Side-chain replacements in a nanobody modeled against a Paracoccus protein

The target is the carph-isopro domain-containing protein from Paracoccus.

Target sequence: MTYAHRIIQKFGGVRAAAAACRKAPSTVQGWKDRGSIPDAEKPLVLAAAIRNGIAISRDDFWPIDSTTSEDAA

Starting nanobody, numbered sequentially along the chain: QVQLQESGGGLVQAGGSLRLSCAASERISSLYLVGWFRQAPGREREFLAQILLSNDETYYAESVKDRTTISRDNAKNTVYLEMNNLNADDTGIYFCAALKVSRGSSFRLSLYWGQGTQVTVSS

A model of the two together, with the target as the first chain:
């Protein structure tokens, strides 16, 4: 299970995550299908998690073995 | 390091209003968002309101949205929380928090909390 899929499940699925993030369901489905959330969207997703009392941290947005300087911004 | 300082707490009569300020140690325009939370004794911290600083988009908890306003003043480097029609359930410690996005050599998300300000609602 990819990190994007895991995060979306924490919201309660694609439609729930889309509502929480104020995004179209198709946009969130794209994140799930790719297994990644664009870096530009990660702060918005975290903000939505905070608003909804969902336990998501920056560590949930990365593979286990840490971030490199080559990350897509 | 972003340092946040809440002010404006104290004793308020039921039915009254509160106006809290959150002052930041750096320009608030450099932050992604600021939010307000509260914690009553023996309860979990509760989200109240949040403002995205790039576009002023606002979000409110359903339980308080009808009587709550979050706003900002860039010149004073401050984010405000106003809440009307207070009752005893509004008693607690009110916190502001800021999310900062850093895009230097790597992408980073940092969440900073203030120390809190006590609000007490008397009947």
């Amino acid at each position: 299970m990819t990190y994007a899929h895991r995060i979306i499940q924490k919201f309660g699925g694609v439609r729930a995550a889309a509502a929480a993030c104020r995004k179209a369901p198709s946009t969130v489905q794209g994140w799930k299908d790719r297994g990644s959330i664009p870096d530009a969207e990660k702060p918005l997703v975290l903000a939505a998690a905070i608003r909804n009392g969902i336990a998501i941290s920056r560590d949930d947005f990365w593979p286990i073995d840490s971030t490199t300087s080559e990350d897509a911004a | 390091q972003v340092q946040l300082q809440e002010s404006g707490g104290g004793l308020v009569q039921a039915g009254g209003s509160l106006r809290l300020s959150c002052a930041a140690s750096e320009r608030i325009s450099s932050l992604y968002l600021v939010g307000w939370f509260r914690q009553a004794p023996g309860r979990e911290r509760e989200f109240l309101a949040q403002i995205l600083l790039s576009n002023d988009e606002t979000y409110y908890a359903e339980s308080v949205k009808d009587r709550t306003t979050i706003s900002r003043d860039n010149a004073k480097n401050t984010v405000y929380l106003e809440m009307n029609n207070l009752n005893a359930d509004d008693t607690g410690i009110y916190f502001c928090a800021a999310l900062k996005v850093s895009r230097g050599s790597s992408f980073r998300l940092s969440l900073y909390w203030g120390q809190g300000t006590q609000v007490t609602v008397s009947s």

All structures described here are computed, and the binding outcomes are predictions drawn from them rather than measurements.

In terms of binding the target, replacing valine 101 with phenylalanine presumably makes the binder inferior to the starting design, which remains the current lead. Val101, in the binder's CDR3 loop, rests against the target's Pro43. The variant cannot be placed reliably on the target, which suggests that an aromatic ring is too bulky here.

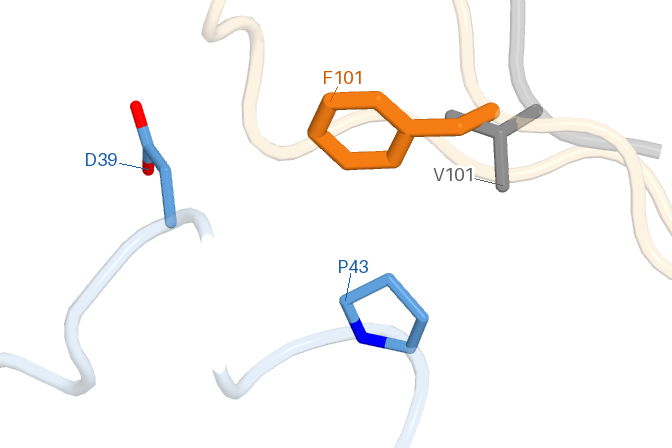
Valine 101 to phenylalanine near the target's Asp39 and Pro43, with the old side chain gray, the new one orange and target residues blue. Throughout, dashed lines are the polar contacts of just the one model drawn; the text counts only contacts that most of the models share.

The leucine 109 to isoleucine variant is predicted to keep its affinity, and the lead is unchanged. This CDR3 leucine lies against the target's Lys42, Pro43 and Phe61, and isoleucine loses Phe61. The binder shifts, its Gln50 giving up a hydrogen bond to the backbone of target Ala47 and its Leu99 moving from Pro43 to Ala47. The exact shape of residue 109 seems to matter little.

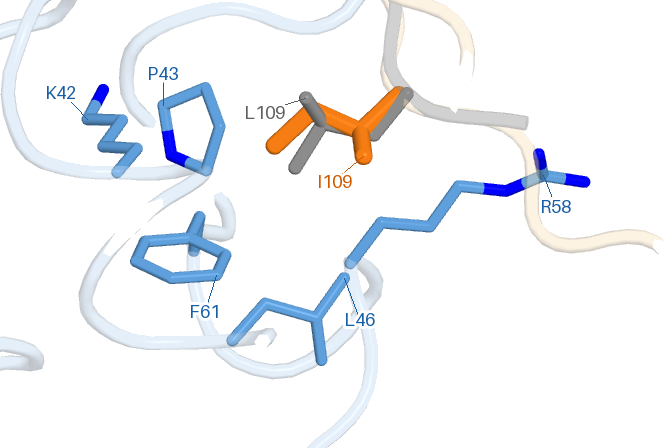
Leucine 109 to isoleucine, with target Lys42, Pro43, Leu46, Arg58 and Phe61.

Judged against the current lead, phenylalanine 107 to asparagine confers diminished predicted binding. The CDR3 ring covers the target's Asp39, Lys42 and Pro43, whereas the variant has no dependable bound position. A small polar amide is probably a poor substitute against proline and the aliphatic stem of lysine.

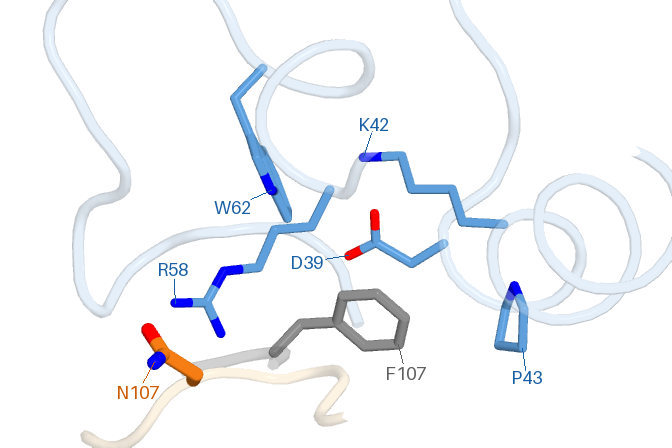
Phenylalanine 107 to asparagine, overlaid on the earlier pose, with target Asp39, Lys42, Pro43, Arg58 and Trp62.

If we introduce threonine 58 to isoleucine, phenylalanine 107 to glycine and leucine 111 to threonine together, we expect looser binding. In the lead, Thr58 of CDR2 makes no lasting contact, while Leu111 of CDR3 meets the target's Ile50. The variant finds no convincing arrangement. Losing the Phe107 ring is a plausible cause, given the asparagine result, but the three effects cannot be separated.

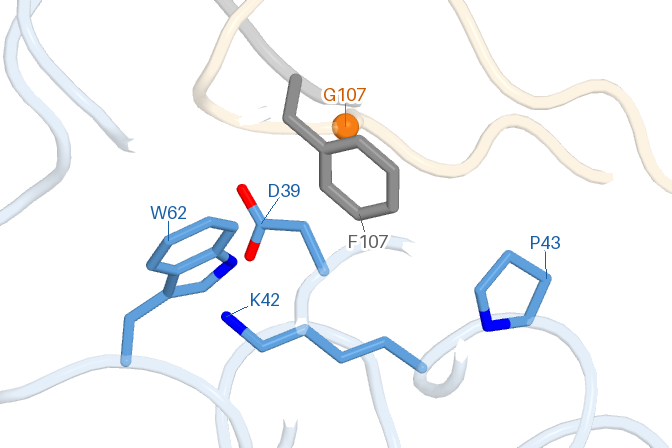
Phenylalanine 107 to glycine, overlaid on the earlier pose, with target Asp39, Lys42, Pro43 and Trp62.

As a variant of the current lead, lysine 100 to arginine is modeled as an equally effective binder and is not retained. Neither side chain at this CDR3 position engages the target consistently, and the positive charge is preserved.

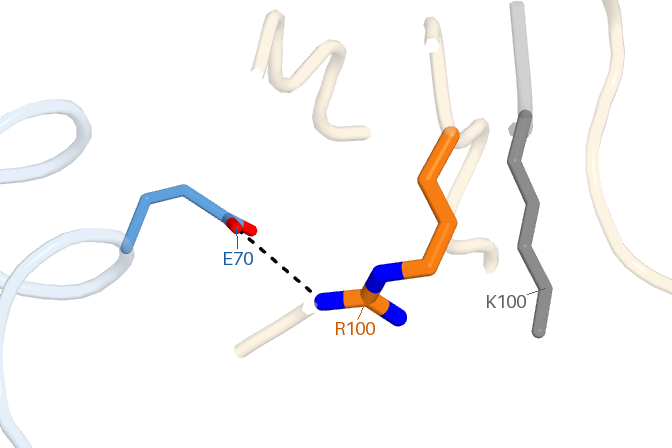
Lysine 100 to arginine, with target Glu70.

Replacing aspartate 56 with glycine presumably leaves the binder on par with the current lead, which stays in place. This CDR2 position has no persistent contact before or after, so its carboxylate appears dispensable.

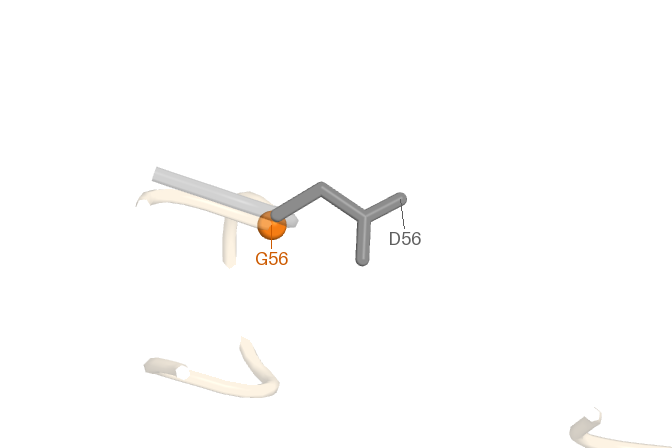
Aspartate 56 to glycine, with no target residue near enough to draw.

The tyrosine 59 to tryptophan variant gains predicted affinity and becomes the current lead. Both of these CDR2 rings lie against the target's Arg22, in a loop, and Arg51, in a helix. The broader indole probably offers the arginines more surface for stacking and cation–π attraction. The gain comes even though the binder's Gln50 loses its hydrogen bond to the Ala47 backbone.

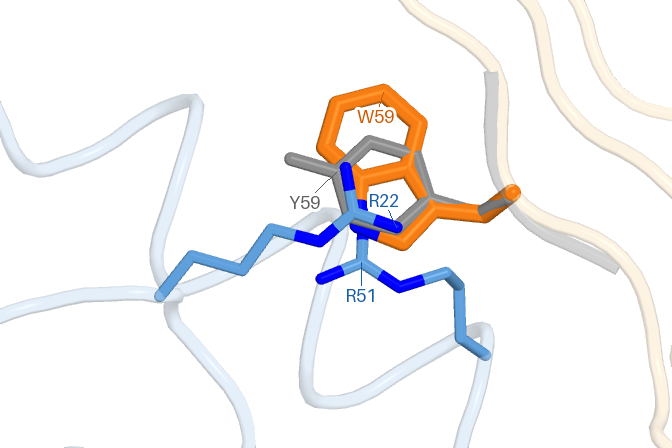
Tyrosine 59 to tryptophan, with target Arg22 and Arg51.

Judged against this new lead, tryptophan 59 to glycine confers greatly diminished binding in the model. Glycine has no side chain to offer the target's Arg22 and Arg51, and the complex becomes uncertain. Together, tyrosine, tryptophan and glycine suggest that aromatic surface here anchors the binder.

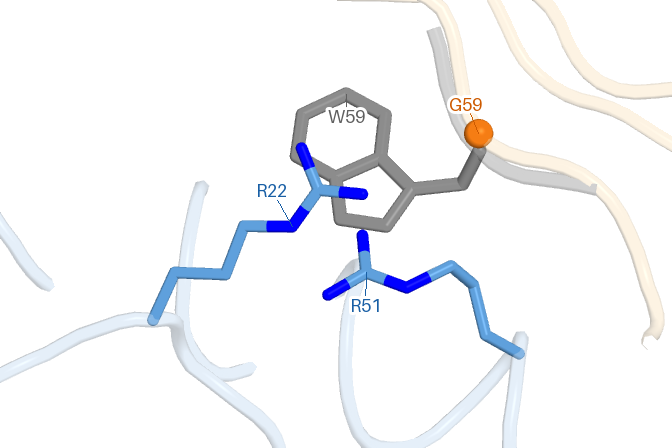
Tryptophan 59 to glycine, overlaid on the earlier pose, with target Arg22 and Arg51.

If we introduce leucine 99 to phenylalanine, the prediction is looser binding. This CDR3 leucine contacts the target's Pro43 and Leu46, while the ring contacts Leu46 and Ala47. Nearby, the binder's Leu109 parts from target Lys42, and its Leu111 from Ile50. The ring suits the nonpolar surface chemically, but its size seems to disturb neighboring packing.

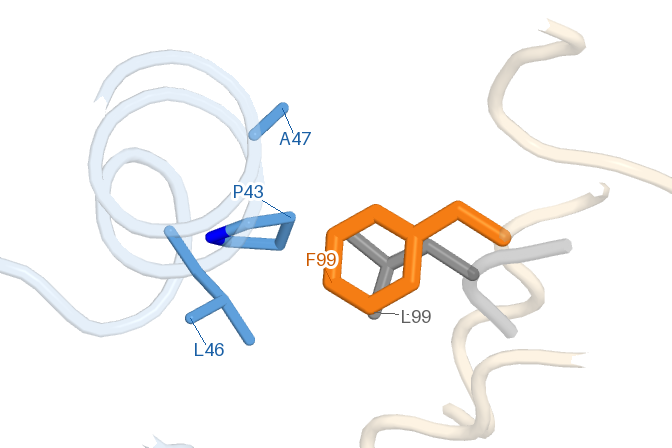
Leucine 99 to phenylalanine, with target Pro43, Leu46 and Ala47.

As a variant of the current lead, serine 110 to glutamine is expected to bind equally well and is set aside. Both residues only graze the target's Arg58 from CDR3, so the longer polar side chain adds no evident grip.

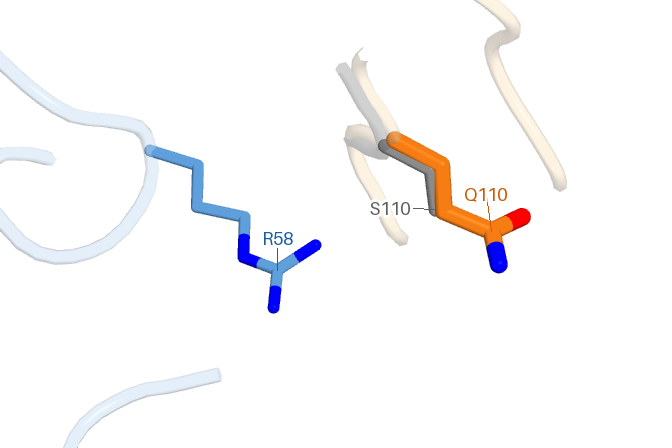
Serine 110 to glutamine, with target Arg58.

Replacing arginine 108 with asparagine presumably puts the binder on par with the current lead, which again stands. The CDR3 arginine has no stable partner on the target, whereas asparagine hydrogen-bonds to Arg58. The bond brings no clear benefit, perhaps because water satisfies these groups about as well.

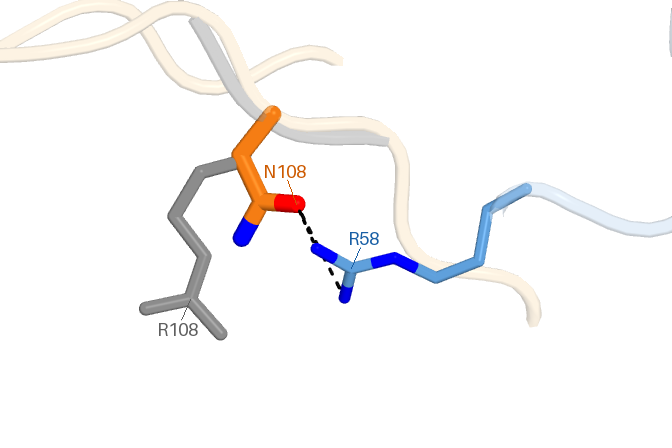
Arginine 108 to asparagine, with target Arg58.

The variant combining leucine 33 to alanine, leucine 52 to arginine and arginine 108 to asparagine gains predicted affinity, and all three replacements enter the current lead. In CDR1, Leu33 only brushes the target's Ala47, and alanine makes no regular contact. In CDR2, Arg52 just reaches target Leu44, where leucine had no consistent partner. Asn108 forms no lasting bond this time. Elsewhere, the binder's Tyr32 gains contact with Leu44 and its Leu99 with Ala47, so the benefit may come from closer seating on the helix. Asn108 was neutral alone, but no single replacement can be credited.

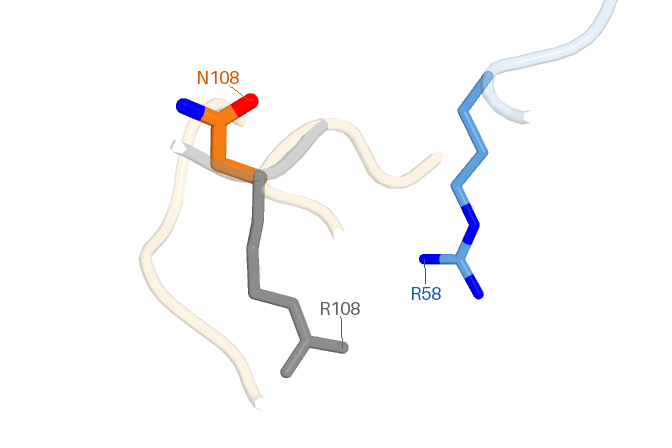
Arginine 108 to asparagine within the triple variant, with target Arg58.

Judged against that lead, leucine 109 to alanine confers improved predicted binding and is carried forward. The leucine by now touches the target's Lys42, Pro43, Leu46, Arg58 and Phe61, and alanine keeps only the hydrogen bond from its backbone to Arg58. Around it, the binder's Tyr32 gains a hydrogen bond to the Leu44 backbone, its Leu99 trades Pro43 for Ile50, and its Phe107 trades Trp62 for Leu46. The smaller residue probably lets its neighbors settle onto the helix, an opening that the equally bulky isoleucine would not have provided.

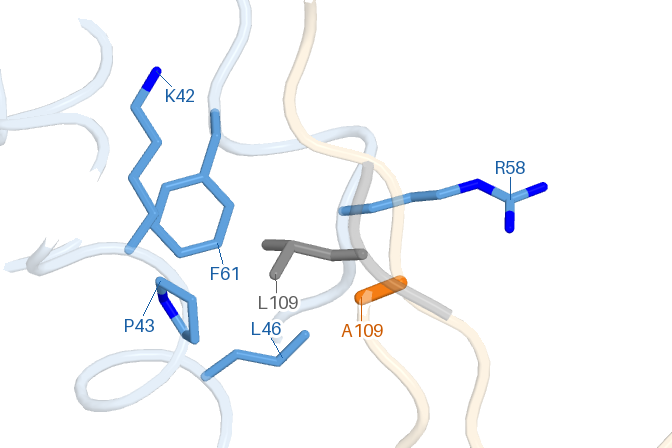
Leucine 109 to alanine, with target Lys42, Pro43, Leu46, Arg58 and Phe61.

If we introduce leucine 99 to arginine, we expect much looser binding. The leucine now sits on the target's Leu46, Ala47 and Ile50, and the variant yields no trustworthy complex. Burying a long, charged side chain against this nonpolar patch is likely to be costly.

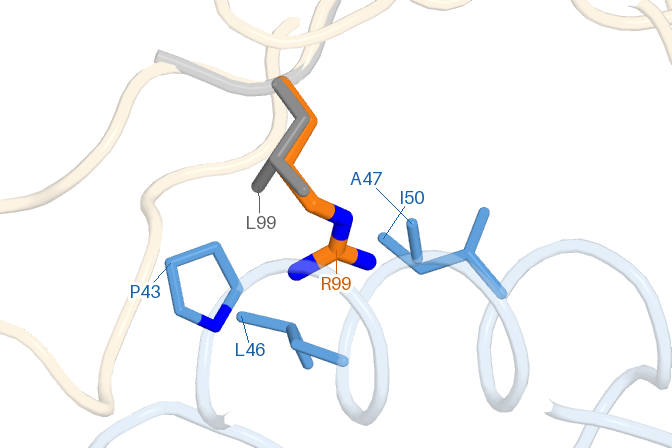
Leucine 99 to arginine, overlaid on the earlier pose, with target Pro43, Leu46, Ala47 and Ile50.

As a variant of the current lead, valine 101 to phenylalanine is predicted to be a far weaker binder. The ring keeps valine's contact with target Pro43 and adds Leu46, while the binder's Tyr32 reaches Ala47 and its Phe107 reaches Trp62. However, binder Ser110 loses a hydrogen bond to Arg58. The added contacts may reflect crowding that displaces CDR3.

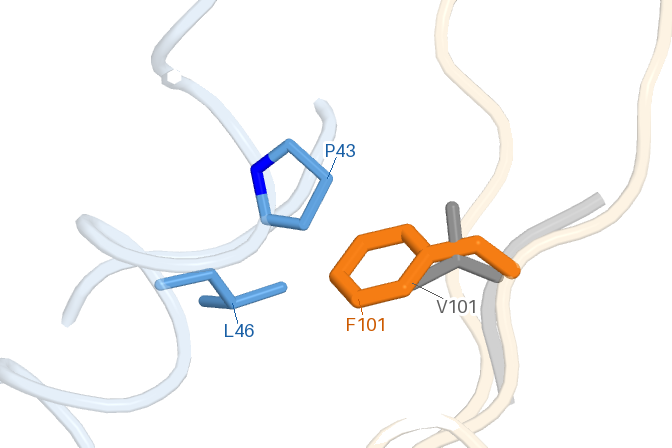
Valine 101 to phenylalanine, with target Pro43 and Leu46.

Replacing valine 101 with tryptophan presumably makes the binder far inferior to the current lead. The indole spreads beyond target Pro43 to Lys42 and Leu46, and binder Tyr32 again reaches Ala47. Yet the binder's Phe107 leaves Leu46, and its Ala109 and Ser110 lose their hydrogen bonds to Arg58. As with phenylalanine, bulk here appears to pry the rest of the loop away.

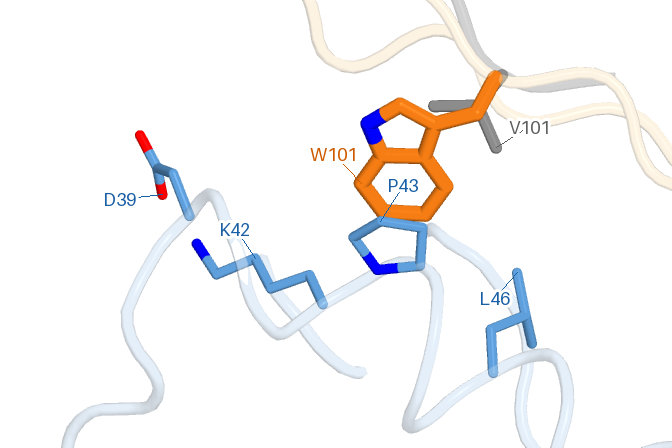
Valine 101 to tryptophan, with target Asp39, Lys42, Pro43 and Leu46.

The best design overall carries leucine 33 to alanine, leucine 52 to arginine, tyrosine 59 to tryptophan, arginine 108 to asparagine and leucine 109 to alanine. It is predicted to bind far better than the starting nanobody, with a confidently modeled interface.

Final sequence: QVQLQESGGGLVQAGGSLRLSCAASERISSLYAVGWFRQAPGREREFLAQIRLSNDETWYAESVKDRTTISRDNAKNTVYLEMNNLNADDTGIYFCAALKVSRGSSFNASLYWGQGTQVTVSS

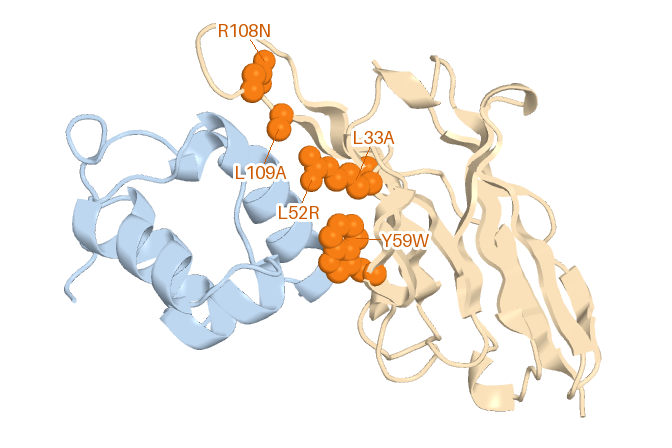
The whole final complex, with the target pale blue, the binder pale orange and side chains that differ from the start as orange spheres.

The predictions favor a binder that covers the target's helical surface from Lys42 to Ile50 with well-fitted, largely nonpolar side chains. These are a compact valine at 101 against Pro43, leucine at 99 against Leu46, Ala47 and Ile50, and phenylalanine at 107 across Lys42, Pro43, Leu46, Arg58 and Phe61. The binder's Tyr32 adds contact with Pro43 and Leu44, and its Phe37 and Leu111 with Ile50.

At the target's Arg22 and Arg51, the predictions favor a large aromatic residue at binder position 59, tryptophan above tyrosine. In support, the binder's Glu57 forms a salt bridge and its Thr58 backbone a hydrogen bond with Arg22, while its Phe47 and Gln50 meet Arg51. Target Arg58 hydrogen-bonds to the binder's Asn108, Ser110 and the backbone of residue 109, where a small side chain is preferred. The replacements to avoid are aromatic rings at 99 or 101, arginine at 99, and loss of the ring at 59 or 107.